Notebook on a minibinder for the molybdopterin synthase sulfur carrier subunit

The target is the molybdopterin synthase sulfur carrier subunit from Candidatus Thorarchaeota, and the binder is a minibinder of 69 residues.

Target sequence: MTPNQEAVFVRFYKRDVWNVQNGARMKVTVKFYATLRDLTGKKVPIEVDLEEGATISKLLNVLYLDLAIKEAMVEDSQKVKPNITILRNGREIKFLDGTETVLSSGDEVSIFPLVAGG

Starting binder, the first baseline: SIVAEKLSFIERLLSQSIEEIDDDMFELMEQLLDELEEPVKREDKETRRRYYELRRRFDRKRREYEAAQ

Predicted complex (target, then binder):
């Protein structure tokens, strides 16, 4: 699958692209809030297939296949923008292992574009 | 404590402008506040006062949001 085909496919079949990632062995649910929700259209929450043992960092890389999401969440250094807050099962990942927080099947990840300080 | 962590998160949500918050965020805040109602009773006085203050702020902000719709 070429990067061009992935980009086009993501715009038309967001759920399908995130489920087409080879090696998926567990499912997590992602819910975008506020302006990030608007970028995902009407289908929330979103299921993402991941390899067993994947971290938040790996999940984010899958989500970034949607270039609008990537542009909204990532600054120039490929770091998550400081206004992005991420929860795993209701807890902010900064109180866990940050982006290295390990995910399990059935986890819910919530992503917010909150004003700086978070 | 986990209660204090969640209160801080709720406060950050409440600090967003009406234009930057959506109905799902109010739903989440209400869910969290409801879940904390019992655990907060086992916290110190300052944490309990903070909880009730945040619940009042939540009610006011929700009314503002609904009026702006």
């Amino acid at each position: 699958m070429t990067p061009n085909q992935e980009a086009v496919f993501v715009r038309f079949y967001k759920r399908d692209v995130w489920n087409v990632q080879n090696g998926a062995r567990m499912k997590v649910t992602v819910k975008f809030y506020a302006t990030l929700r608007d970028l995902t259209g009407k289908k929330v929450p979103i299921e993402v297939d991941l390899e067993e043992g994947a971290t938040i960092s790996k999940l984010l890389n899958v989500l970034y296949l949607d270039l609008a999401i990537k542009e909204a969440m990532v600054e120039d250094s490929q770091k998550v923008k400081p206004n992005i807050t991420i929860l795993r099962n209701g807890r902010e990942i900064k109180f866990l292992d940050g982006t290295e927080t390990v995910l399990s099947s059935g986890d819910e990840v919530s992503i917010f574009p909150l004003v700086a300080g978070g | 404590s986990i209660v204090a962590e969640k209160l801080s998160f709720i406060e950050r949500l409440l600090s967003q402008s009406i234009e930057e918050i959506d109905d799902d965020m109010f739903e989440l805040m209400e869910q969290l506040l409801d879940e904390l109602e019992e655990p907060v009773k086992r916290e110190d006085k300052e944490t309990r006062r903070r909880y009730y203050e945040l619940r009042r702020r939540f009610d006011r902000k929700r009314r503002e949001y609904e009026a702006a719709q």

Structures and binding outcomes alike are computed here; nothing has been measured.

The first round tries Q16I. With this replacement installed, the binder is predicted to prove an inferior binder, by a plain margin, so the baseline stays as it is. Q16 sits in the loop after the binder's first helix, where it packs against the target's L114 and its side chain hydrogen-bonds to the backbone of the target's V115. I16 keeps no steady contact with the target. Nearby, the binder's D22 loses a hydrogen bond to the backbone of A34 and its packing on R37, and D23 loses its salt bridge with R37. A likely reason is that isoleucine's purely hydrocarbon side chain cannot replace the hydrogen bond.

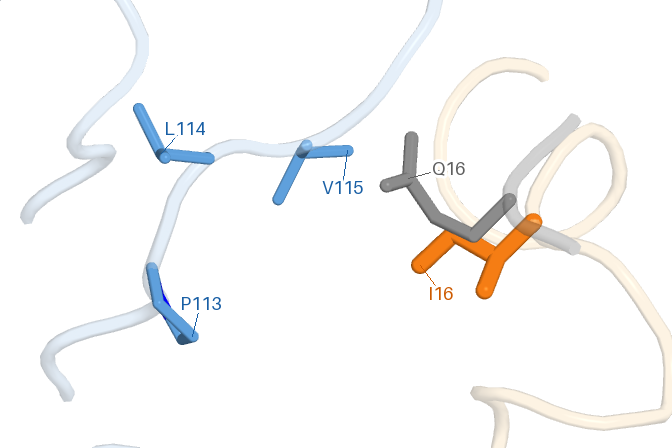
Q16I in close-up beside the target's P113, L114 and V115, with the old side chain gray, the new one orange and the target's residues blue. Here and below, any dashes link polar atoms that lie close in one sampled model; the text counts only contacts that most of the models share.

The next round makes two replacements together, L13G and D23G. Here the pair is predicted to lower binding plainly, and the baseline is kept. L13, on the binder's first helix, packs on the target's F112 and L114; D23, at the start of the second helix, forms a salt bridge with R37. Neither glycine holds a steady contact. Some contacts appear elsewhere, including a hydrogen bond from the binder's Q31 to the target's E108, while R12, Q16 and D22 each lose a hydrogen bond. Glycine has no side chain to offer, which probably explains the loss at both sites, but the round cannot say which replacement costs more.

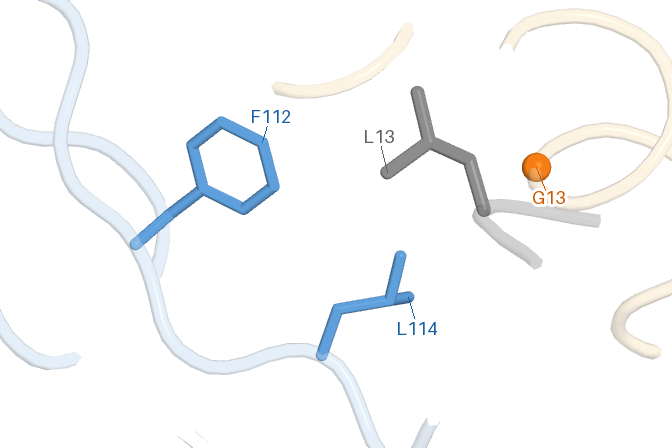
L13G in close-up, with the target's F112 and L114.

Now R12G, on the first helix. In terms of binding, it is predicted to be a large step backward from the running best, and it is not carried forward. R12 does several things at once in the baseline: it hydrogen-bonds to the target's T85, forms a salt bridge with E92 and packs on L114, although its positive charge also lies close to that of K94. With G12 the modelled complex is too uncertain to read new contacts from. The plausible reason is simple: glycine removes the entire side chain, and with it every means of making those contacts.

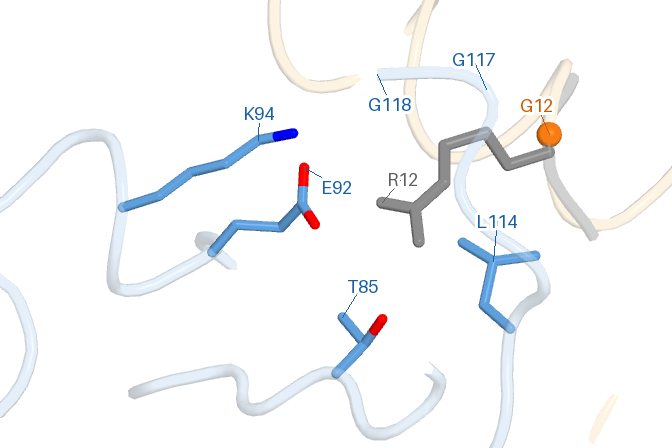
R12G in close-up, with the target's T85, E92, K94, L114, G117 and G118.

The loop position returns with Q16N. With this replacement installed, the binder is expected to prove plainly inferior, and the baseline does not change. Asparagine carries the same amide group as glutamine on a shorter side chain. Where Q16 packs on the target's L114 and hydrogen-bonds to the backbone of V115, N16 makes only slight contact with L114, V115 and A116. The binder's D23 also loses its salt bridge with R37, and M25 no longer packs on F112. Reach is the likely difference at position 16, since the chemistry of the amide is unchanged.

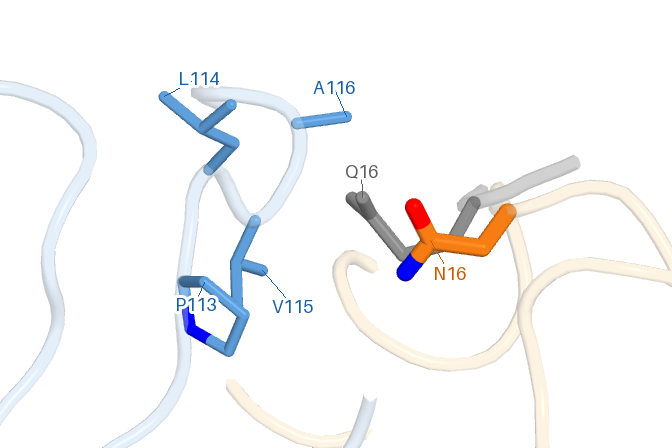
N16 replacing Q16, with the target's P113, L114, V115 and A116.

F9Q comes next, in the middle of the first helix. Here the replacement is predicted to lower binding, again plainly, and it is set aside. F9 packs on the target's T85, L87, E92 and F112. Q9 keeps only E92. Two small contacts appear elsewhere, the binder's K6 on R91 and L32 on G90, while R12, Q16 and D22 each lose a hydrogen bond. The probable reason is polarity: an amide is a poor partner for the oily side chains of L87 and F112, and contact with both is gone.

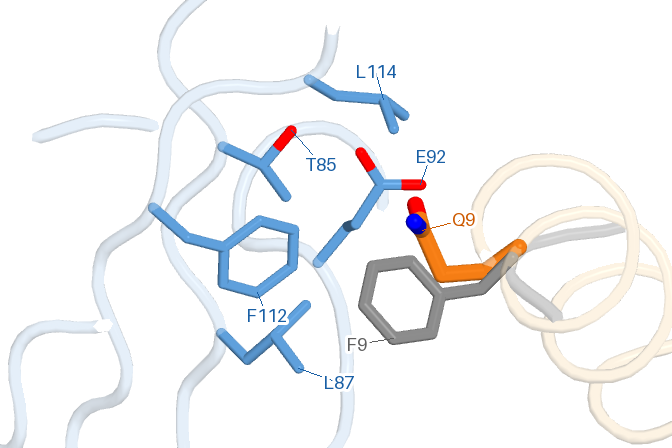
F9Q in close-up, with the target's T85, L87, E92, F112 and L114.

Two replacements near the start of the first helix follow, I2V and E5L. In terms of binding, the pair is predicted to be a large step backward from the running best, so the baseline stands. I2 packs on the target's R91. E5 forms a salt bridge with that same R91 and also packs on F95. The model of the changed complex is not confident enough to show what V2 and L5 touch. Leucine has no charge to pair with R91, which may well matter, but with both positions altered the cost cannot be assigned to either one.

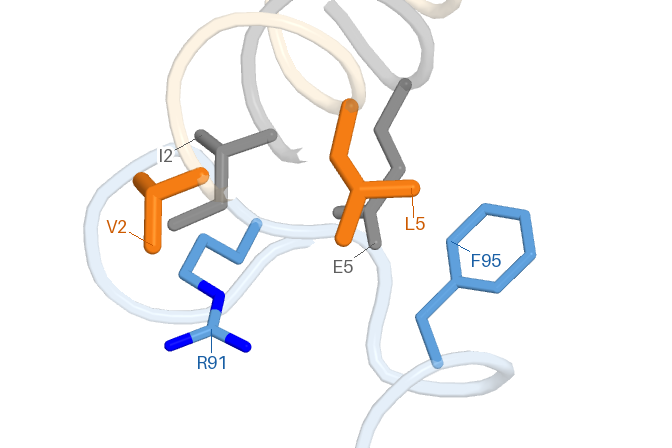
E5L and I2V in close-up, with the target's R91 and F95.

The following round joins Q16R with E20D, both in the loop between the binder's helices. With the two installed, the binder is predicted to prove a far inferior binder, and neither is kept. R16 still packs on the target's L114, and its side chain hydrogen-bonds to the backbone of P113 instead of V115. E20 has only a faint contact with A34 and V115, and D20 has nothing steady. The binder's M25 gains packing on A34, while D23 loses its salt bridge with R37. These contacts do not account for so large a drop, and the two replacements cannot be separated.

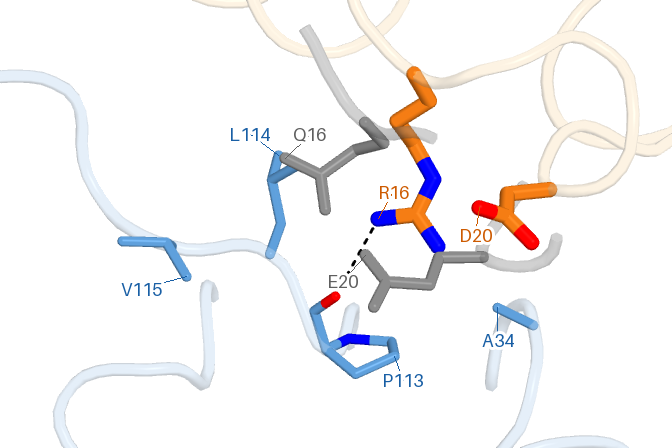
Q16R and E20D in close-up, with the target's A34, P113, L114 and V115.

Another pair is R12Q with Q16F. Here the combination is predicted to lower binding by a large margin, and the baseline is retained. Q12 loses the salt bridge with the target's E92 and the hydrogen bond to T85, leaving light contact with L114, V115, G117 and G118. F16 still packs on L114 but gives up the hydrogen bond to the backbone of V115. Around them, the binder's L13 comes off L114, and D22 loses both its hydrogen bond to the backbone of A34 and its packing on R37. Phenylalanine cannot make the hydrogen bond that glutamine makes, which is one possible cost among several that this round mixes together.

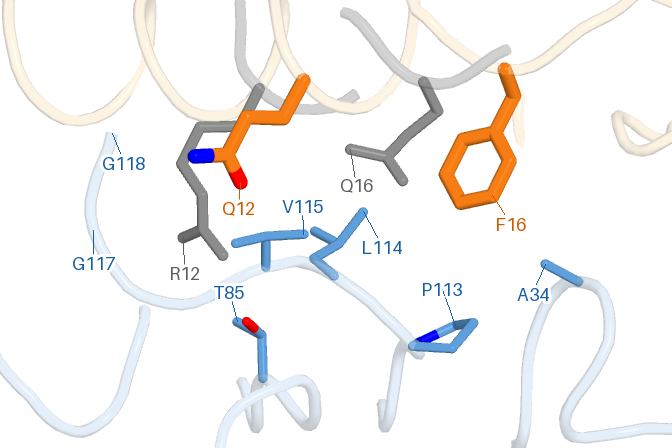
R12Q and Q16F in close-up, with the target's A34, T85, P113, L114, V115, G117 and G118.

E5W tests the first helix at position 5 alone. In terms of binding, it is predicted to be a large step backward from the running best, and E5 stays. The glutamate forms a salt bridge with the target's R91 and packs on F95. W5 keeps the packing on F95 and loses the salt bridge. The binder's F9 also leaves E92, and M25 leaves F112. The likely reason is charge: tryptophan is neutral, so it cannot replace glutamate as an ionic partner for R91, even though its aromatic ring still meets F95.

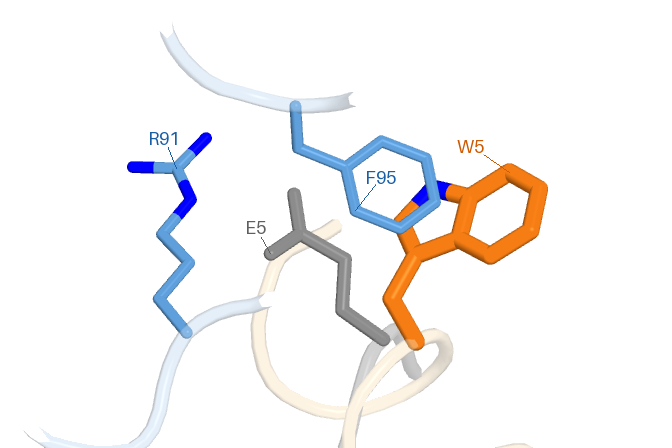
E5W in close-up, with the target's R91 and F95.

Position 9 is next, with F9L. With this replacement installed, the binder is predicted to prove a superior binder, by a plain margin, and L9 becomes part of the new baseline. F9 packs on the target's T85, L87, E92 and F112, whereas L9 packs on L87 and E92 only. Hydrogen bonds from the binder's R12 to T85, from Q16 to the backbone of V115 and from D22 to the backbone of A34 also disappear. The list of contacts therefore shrinks and does not explain the gain. Leucine's smaller side chain may simply suit this site better while remaining hydrophobic.

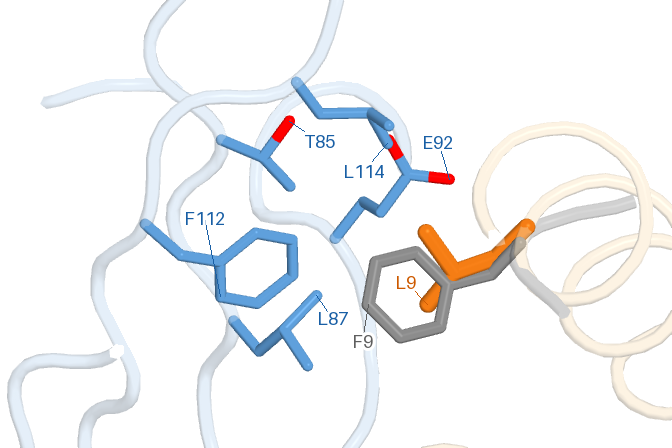
F9L in close-up, with the target's T85, L87, E92, F112 and L114.

From the new baseline, the same position is tried as L9I. Here the replacement is predicted to lower binding plainly, and L9 is kept. Leucine and isoleucine contain the same atoms in a different branching pattern. L9 packs on the target's L87 and E92; I9 gives up both and packs on F112 instead. Since hydrophobicity and size hardly change, the difference in shape is the likely cause, and at this site it shifts which part of the target is touched.

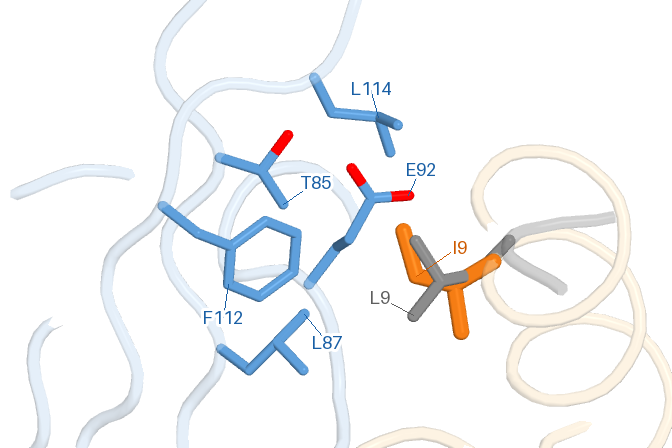
L9I in close-up, with the target's T85, L87, E92, F112 and L114.

R12I goes back to the first helix's arginine. In terms of binding, it is predicted to be neither a gain nor a loss relative to the running best, so the baseline keeps R12. In this baseline R12 forms a salt bridge with the target's E92 and packs on L114, with its charge still close to K94. I12 keeps the packing on L114 and loses the salt bridge. The binder's Q16 regains its hydrogen bond to the backbone of V115, while L13 stops packing on L114. Isoleucine also removes a positive charge from beside K94, which may offset the lost ionic pair.

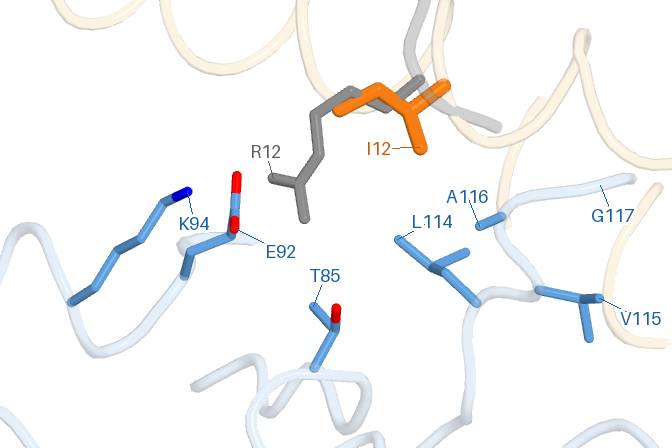
R12I in close-up, with the target's T85, E92, K94, L114, V115, A116 and G117.

The same position is then tried as R12Y. With tyrosine installed, the binder is expected to prove much inferior, and R12 remains. Y12 packs on the target's L114 and adds G118, but the salt bridge with E92 is gone. That loss alone is a weak explanation, because I12 also lacks the salt bridge and is predicted to do about as well as arginine. The bulk of the aromatic ring is a more likely problem, though the contacts do not prove it.

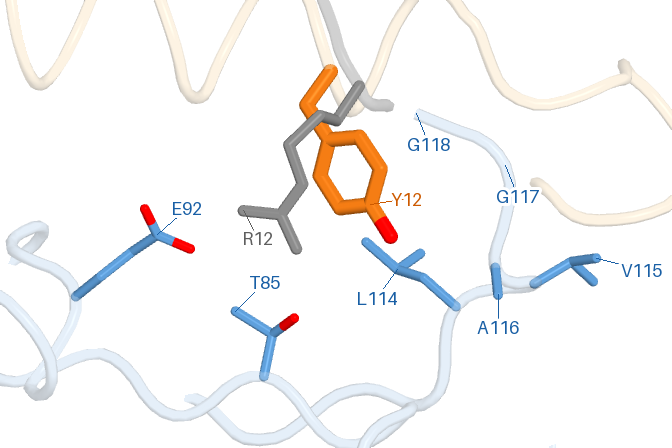
R12Y in close-up, with the target's T85, E92, L114, V115, A116, G117 and G118.

Next come I2E, near the start of the first helix, and E43L, in a loop away from the target. Here the two together are predicted to raise binding plainly, and both are carried forward into a new baseline. I2 packs on the target's R91; E2 keeps that packing and adds a salt bridge. Neither E43 nor L43 has a steady contact with the target. The binder's D22 regains its hydrogen bond to the backbone of A34. Placing a negative charge beside R91 is a sensible reason for a gain, but no round separates it from the change at position 43.

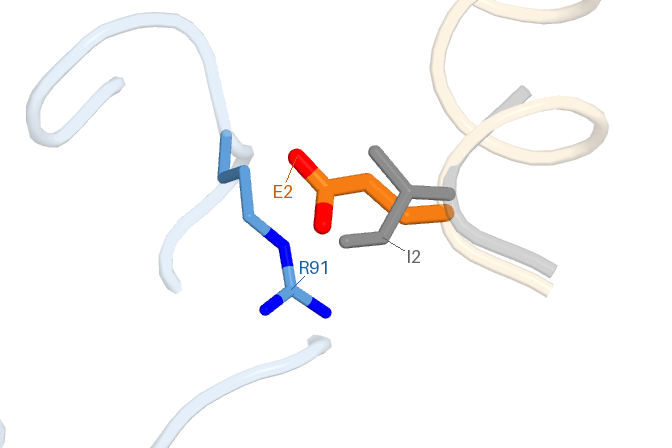
I2E in close-up, with the target's R91.

L9F and R12K are now made together on the first helix. In terms of binding, the pair is predicted to be a large step backward from the running best, and the baseline is unchanged. F9 again packs on the target's T85, L87, E92 and F112. K12 keeps the salt bridge with E92, the packing on L114 and the nearness to K94, and adds contact with G118. The binder's Q16 also regains its hydrogen bond to the backbone of V115. On paper nothing is lost, so the contacts leave the result unexplained, and the share of each replacement is unknown.

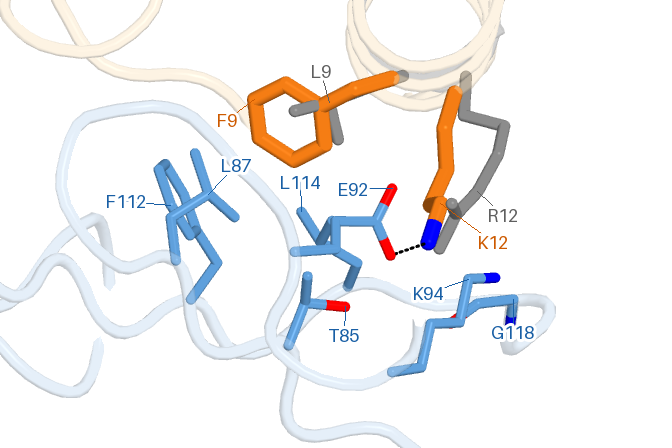
R12K and L9F in close-up, with the target's T85, L87, E92, K94, F112, L114 and G118.

L28F moves to the second helix. With it installed, the binder is predicted to prove plainly inferior, and L28 stays. L28 packs on the target's Y33, L87 and F112, and F28 packs on the same three. The changes lie nearby: the binder's R12 gains a hydrogen bond to T85 and Q16 one to the backbone of V115, while L9 no longer packs on E92 and R12 no longer packs on L114. The larger aromatic ring may crowd its surroundings, but this is only an inference.

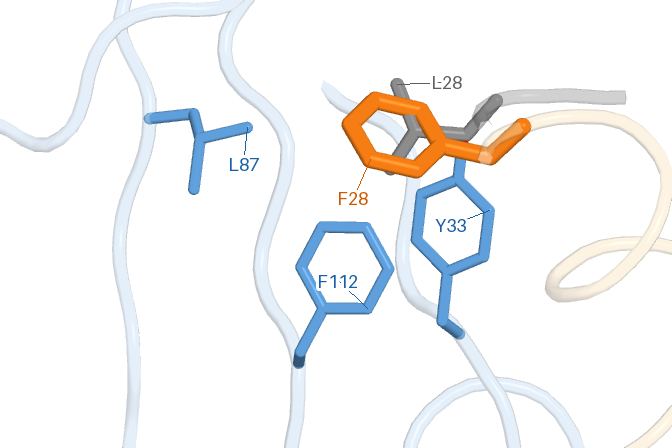
L28F in close-up, with the target's Y33, L87 and F112.

S15N lies at the end of the first helix. Here the replacement is predicted to keep binding steady, and the baseline keeps S15. Neither serine nor asparagine has a steady contact with the target. The one listed change is that the binder's D22 loses its packing on R37, though its salt bridge with that residue remains. Exchanging one small polar residue for another away from the interface would be expected to matter little.

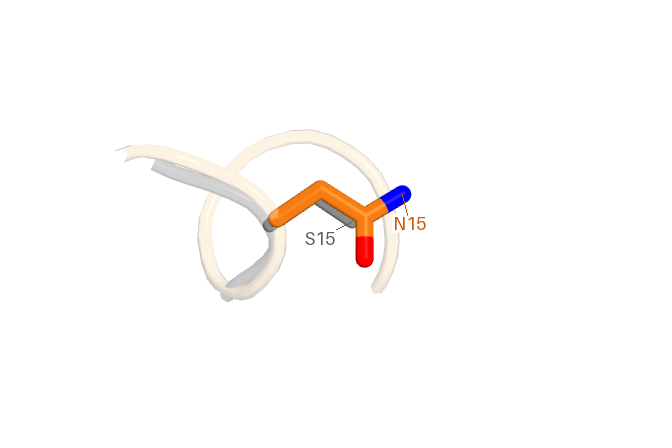
S15N in close-up, where no target residue is close enough to be drawn.

The overall best is the starting binder with F9L, I2E and E43L, and it is predicted to bind far better than the start.

Best binder sequence: SEVAEKLSLIERLLSQSIEEIDDDMFELMEQLLDELEEPVKRLDKETRRRYYELRRRFDRKRREYEAAQ

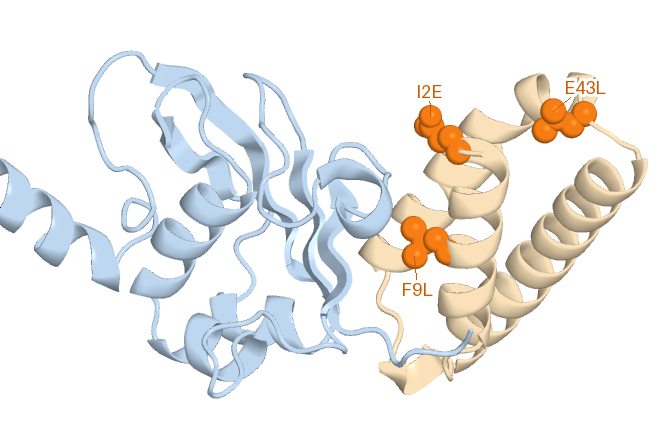
The whole final complex, with the target pale blue, the binder pale orange and the side chains that differ from the start as orange spheres.

What the predictions favor for this target is a first helix that combines acidic and hydrophobic side chains. Near its start, the target's R91 calls for negative charge: E5 pairs with it, and a neutral tryptophan there is predicted to cost a great deal. E2 appears to help in the same way, though its benefit is not separated from that of E43L. At position 9, beside the target's L87 and E92, leucine is favored over phenylalanine, isoleucine and glutamine, so shape counts as well as oiliness.

Position 12 needs a side chain that can lie on the target's L114. Arginine and isoleucine are predicted to serve about equally, so the salt bridge with E92 looks useful but not essential; glycine and tyrosine are best avoided. L13 meets F112 and L114 and should probably stay hydrophobic, although its only test also changed D23. At position 16, glutamine is favored over isoleucine and asparagine, while arginine and phenylalanine were tried only in pairs that fared badly.

On the far side of the interface, the target's R37 is met by the acidic D22 and D24, which look worth keeping though neither was varied. M25, also untested, packs on Y33 and F112, and L28 beside it is favored over phenylalanine. The broader lesson is that more contacts do not guarantee a better prediction: L9 touches less of the target than F9, yet is expected to bind better.